# Reshaping a minibinder against a Leptospira response regulator

The surface this binder covers is mostly one helix of a response regulator from Leptospira. Isoleucine, methionine and valine form a greasy strip along it, with a glutamate at one end and a cluster of charged side chains at the other.

Target sequence: MSKLNVLVVEDEIITAMVVKRELEKMGCNVLNLATSGEDAVRIAKADRPDLILMDITLAGEIDGVTAASEIKQEIDIPIVFVTGYQDSVTRERAARTNPLGFFIKPLQIAQLKDLIESNFEIL

The starting binder, a helical protein of 69 residues: SAFEVRLKYLQLLSNLLYNPEQREKLSKELRKKFKKQYKEAIKDFVKFAKKNGSKYEDEVKELEDYLNQ

Binder helix 1 lays L7, L10 and Q11 against target I14 and V18, while helices 3 and 4 cover target I13, I14 and M17. All structures and binding changes here are computed predictions, not experimental observations.

Each mutant is made from the current lead, initially the starting design. Substitutions are always in the binder, and target residues are labelled as such.

## 1. E4F + K8H + F45Y + E59D

Predicted binding is weaker, so the starting design stays. In that design, E4 pairs with target R21 and K25, E59 pairs with target K20, and both F45 and E59 rest on target M17. Removing one acid and shortening another may undermine those salt bridges, but the model cannot place this mutant reliably.

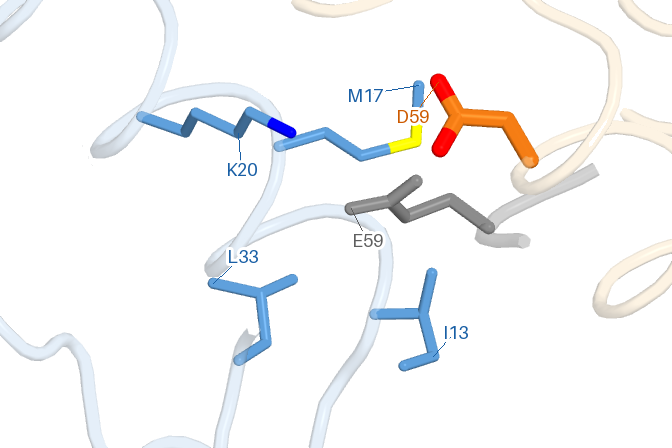
E59D overlaid on the earlier pose, with the old side chain in gray, the new one in orange, and target I13, M17, K20 and L33 in blue. Only one of the repeated predictions is pictured each time, with dashes for its possible hydrogen bonds; a bond that most other predictions lack is treated as absent in the text.

## 2. F3D + S14H + K55T + Y56Q

Computed binding goes down, and the mutant is dropped. All four original residues reach the target: F3 leans on target R21, S14 hydrogen-bonds to target E12, and K55 and Y56 engage target E24. With no dependable structure for the mutant, the loss cannot be traced to any one of them.

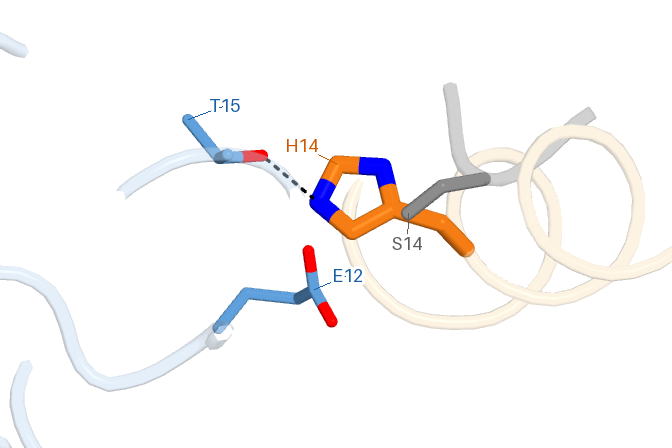
S14H beside target E12 and T15.

## 3. E4D + E62Y

Predicted affinity increases, making this the current lead. The shorter D4 keeps both salt bridges to target R21 and K25. Y62 settles against target I13, which E62 only grazed, although the hydrogen bond from Y38 to target E12 and the contact of L63 with target I13 disappear. An aromatic ring plausibly suits isoleucine better than a carboxylate does, but neither substitution is tested alone.

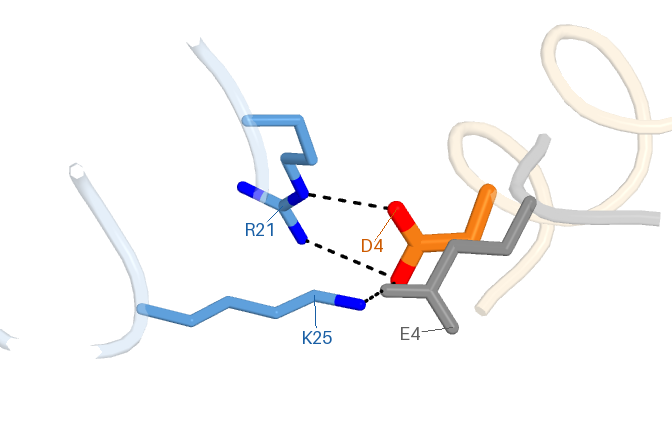
E4D with target R21 and K25.

## 4. F3Y

Predicted binding is about the same, and F3 stays. Tyrosine only brushes target R21, where phenylalanine lay against it, and L7 loses its packing with target V18. Some loosening at this end of helix 1 appears tolerable.

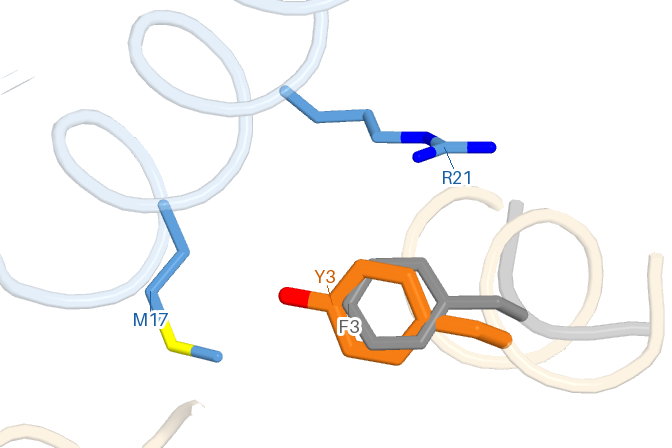
F3Y near target M17 and R21.

## 5. D4W + Y38V + E59V + L63V

By the model, this mutant is far less likely to bind, and it is discarded. It removes the acids that pair with target K20, R21 and K25, and shrinks Y38 and L63, which lightly touch the greasy strip. Lost charge pairing and shorter reach are reasonable suspects, though no trustworthy binding arrangement emerges.

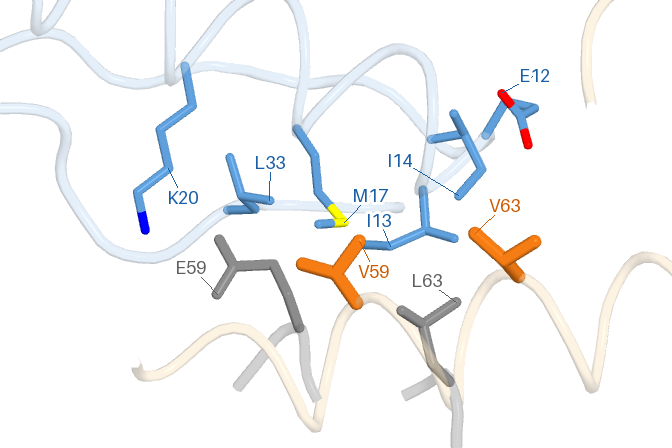
E59V + L63V overlaid on the earlier pose, facing target I13, I14, M17 and K20.

## 6. Y56Q

Computed binding holds roughly steady, so the current lead keeps Y56. That helix 4 tyrosine lies on target K20 and hydrogen-bonds to target E24. Glutamine also meets K20, and adds packing and a backbone hydrogen bond with target M17. Elsewhere, L63 gains contact with target M17, while K55 loses both its salt bridge to target E24 and a like-charge approach to target R21. The trades may simply cancel.

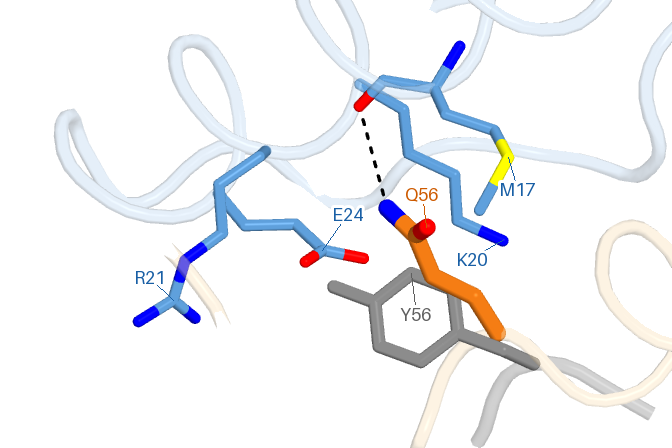
Y56Q among target M17, K20, R21 and E24.

## 7. Q11F + E59Q

The predicted effect is negative, and neither substitution is kept. In the current lead, Q11 sits on target I14 and V18, while E59 touches target M17 and L33 and pairs with target K20. Glutamine cannot supply that charge, and phenylalanine may be too bulky at position 11, but the mutant's placement is too uncertain to tell.

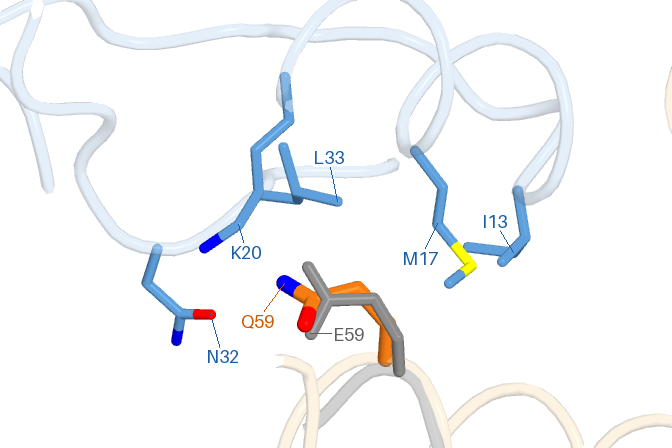
E59Q near target M17, K20 and L33.

## 8. F48W

Predicted binding is stronger, and W48 joins the current lead. Neither ring at this helix 3 position makes lasting contact with the target, so the effect looks indirect. Y18 now lies against target E12, Y38 regains its hydrogen bond to that glutamate, and Y62 reaches target L33. Meanwhile, K55 loses its salt bridge to target E24 and Y56 its packing on target K20. The larger ring may adjust how the binder's helices sit together.

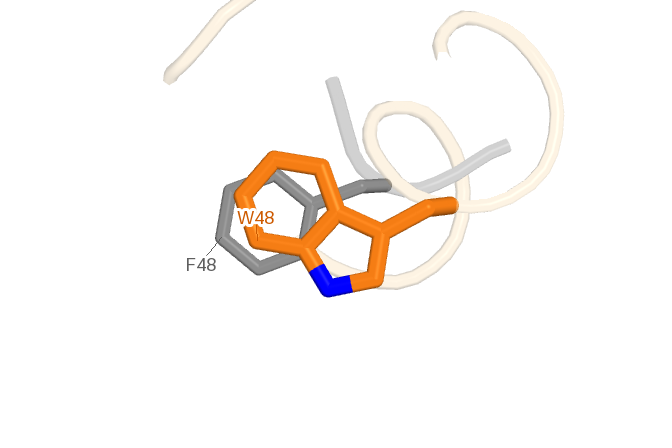
F48W, with no target residue close enough to draw.

## 9. L7F + Y38R

Computed binding goes up, and both substitutions carry forward. F7 keeps leucine's contacts with target M17, V18 and R21 and adds target I14. On helix 3, R38 gives up tyrosine's packing on target I14 but turns the hydrogen bond with target E12 into a salt bridge, a natural match for an acid. Either could drive the gain, which comes despite lost salt bridges from D4 to target K25 and from E59 to target K20.

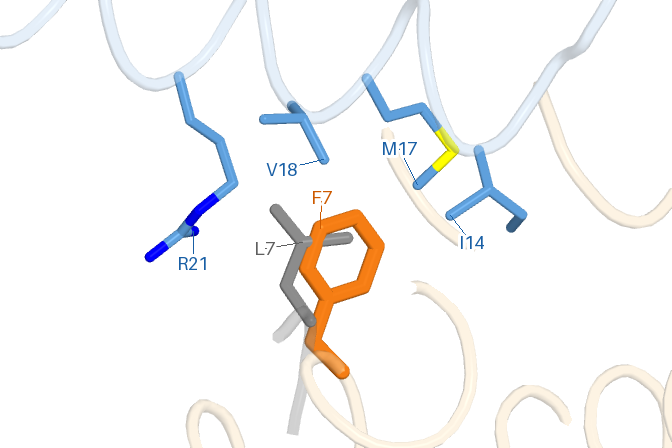
L7F against target I14, M17, V18 and R21.

## 10. Q11G

Predicted affinity decreases sharply, so Q11 stays. Glutamine covers target V18, whereas glycine scarcely reaches target I14 or V18, and L63 also slips off target I13. In this background, the cost may come from lost packing or from glycine's tendency to destabilize a helix.

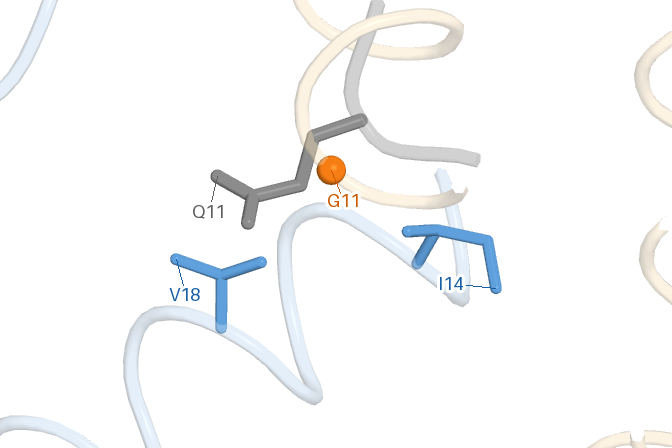
Q11G opposite target I14 and V18.

## 11. F7L + N19I + Q22F + Y66E

The model finds this mutant more likely to bind, and it becomes the current lead. Two polar residues with no lasting target contact turn hydrophobic and reach a target loop: I19, just after helix 1, meets target K105 and P106, and F22 in helix 2 also meets P106. This added surface is an appealing explanation, though it is not isolated.

Position 7 returns to leucine and lets go of target I14. E66 keeps tyrosine's contact with target I13 but brings a negative charge near target E12. The salt bridges from D4 to target K25 and from E59 to target K20 return.

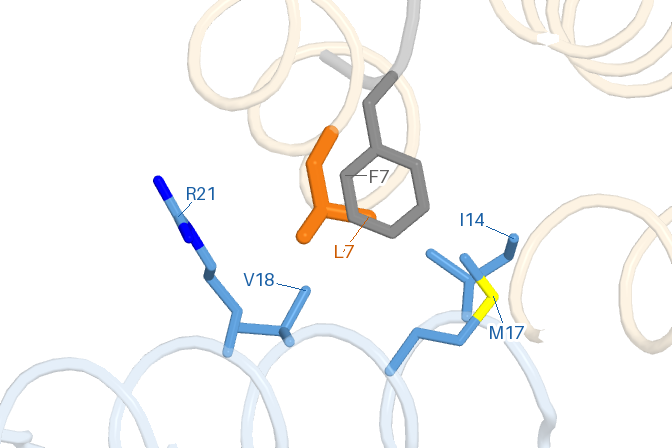
F7L with target I14, M17, V18 and R21.

## 12. E59H + Y62E

Predicted binding is much weaker, and the current lead stands. H59 still touches target M17 but has no salt bridge to target K20. Where Y62 spans target I13, M17 and L33, glutamate reaches only I13. Helix 4 thus loses both a charge pair and hydrophobic coverage, and either may matter.

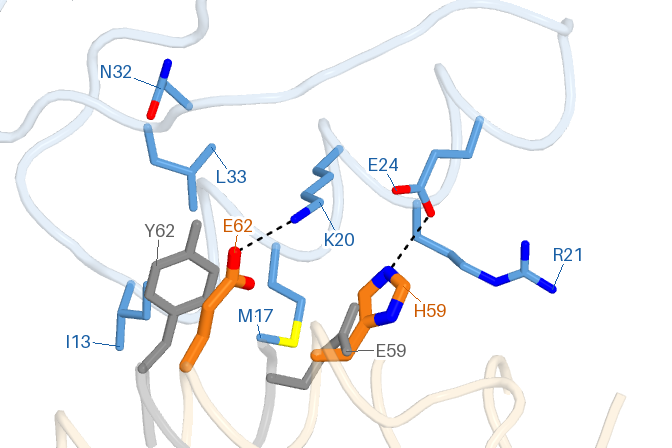
E59H + Y62E facing target I13, M17, K20 and L33.

## 13. Q11G

Computed binding again falls steeply, now on the newer lead, and the substitution is rejected. Glycine removes the side chain that rests on target V18. This time the model finds no convincing way to seat the binder.

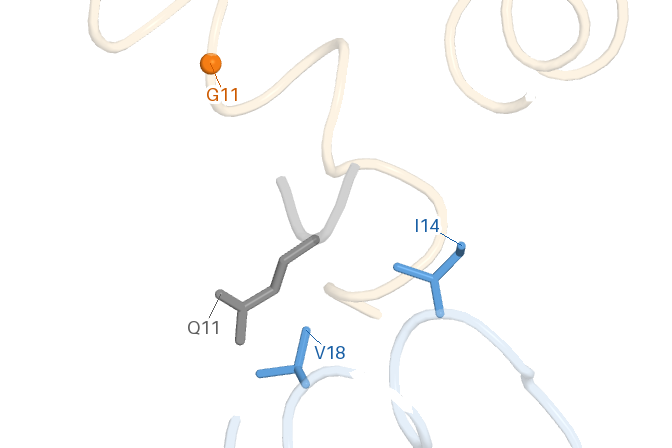
Q11G overlaid on the earlier pose, beside target I14 and V18.

## 14. L7M + Y18E

The predicted effect is strongly negative, so L7 and Y18 remain. Methionine holds target M17 and V18 but loses target R21. E18 still lies against target E12, putting one acid beside another, which may be unfavorable. F22 also leaves target P106, and E59 loses its pairing with target K20, so several causes are possible.

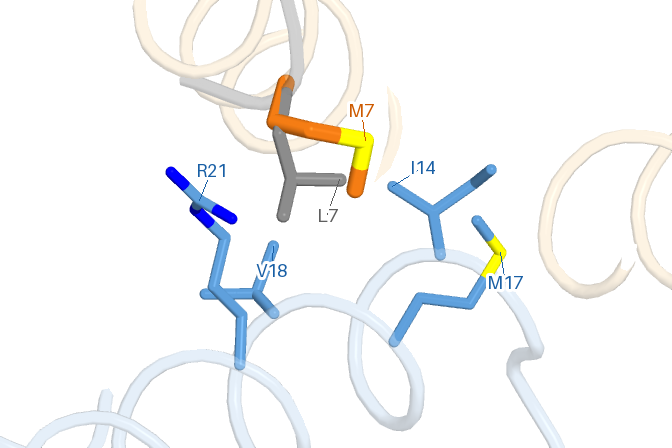
L7M among target I14, M17, V18 and R21.

## 15. K8R

Predicted affinity is essentially unchanged, and K8 is retained. Neither side chain at this helix 1 position steadily engages the target, and the swap preserves the positive charge.

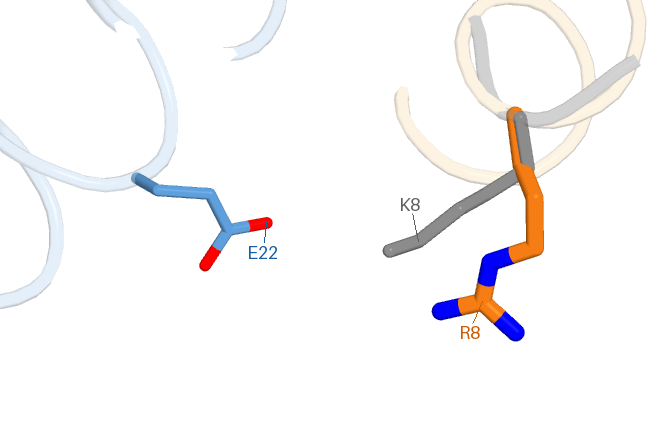
K8R with target E22.

## 16. Q11G + E21K + I42M + E57K

Predicted binding is stronger, and all four substitutions are kept. G11 again gives up the packing on target V18. K21 skims target K105 and P106, where E21 skimmed target Y85, and neighboring P20 gains contact with target G84. M42 sits on target I14 as isoleucine did, while position 57 stays out of the interface. The other substitutions apparently offset a glycine that is costly alone, but the contacts do not show how.

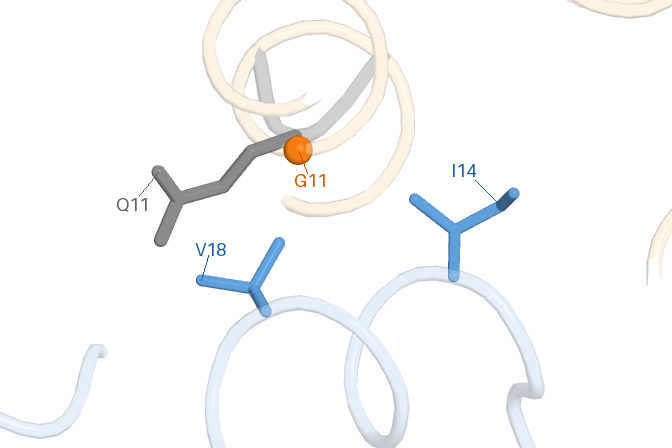
Q11G next to target I14 and V18.

## What this target wants

Mutant 16 is the best design overall, with far stronger predicted binding than the start. It carries E4D + Q11G + N19I + E21K + Q22F + Y38R + I42M + F48W + E57K + E62Y + Y66E.

Final sequence: SAFDVRLKYLGLLSNLLYIPKFREKLSKELRKKFKKQRKEAMKDFVKWAKKNGSKYKDEVKYLEDELNQ

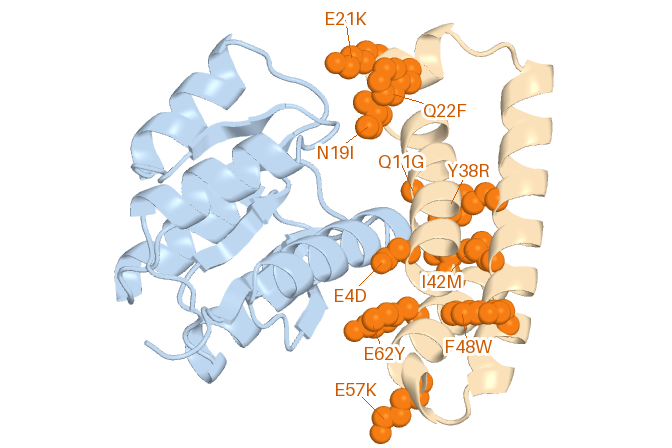
The final complex, with the target in pale blue, the binder in pale orange, and side chains that differ from the start as orange spheres.

The predictions favor hydrophobic cover over target I13, I14, M17 and V18, supplied by L7, L10, M42, L63 and an aromatic Y62 that also reaches target L33. They favor designs that extend nonpolar side chains, I19 and F22, to the target loop around P106. Away from the interface, W48 is the only substitution that improves predicted binding when tested alone.

At the edges, the favored designs match charges: an acid at position 4 for target R21 and K25, and R38, a hydrogen-bonding S14 and an aromatic Y18 around target E12. E59 looks worth keeping, since every mutant replacing it fares worse, although it never changes alone and its salt bridge is absent from the final design.

The predictions argue against acids at positions 18 and 62, on evidence from combined substitutions, and against glycine at position 11 as a lone change.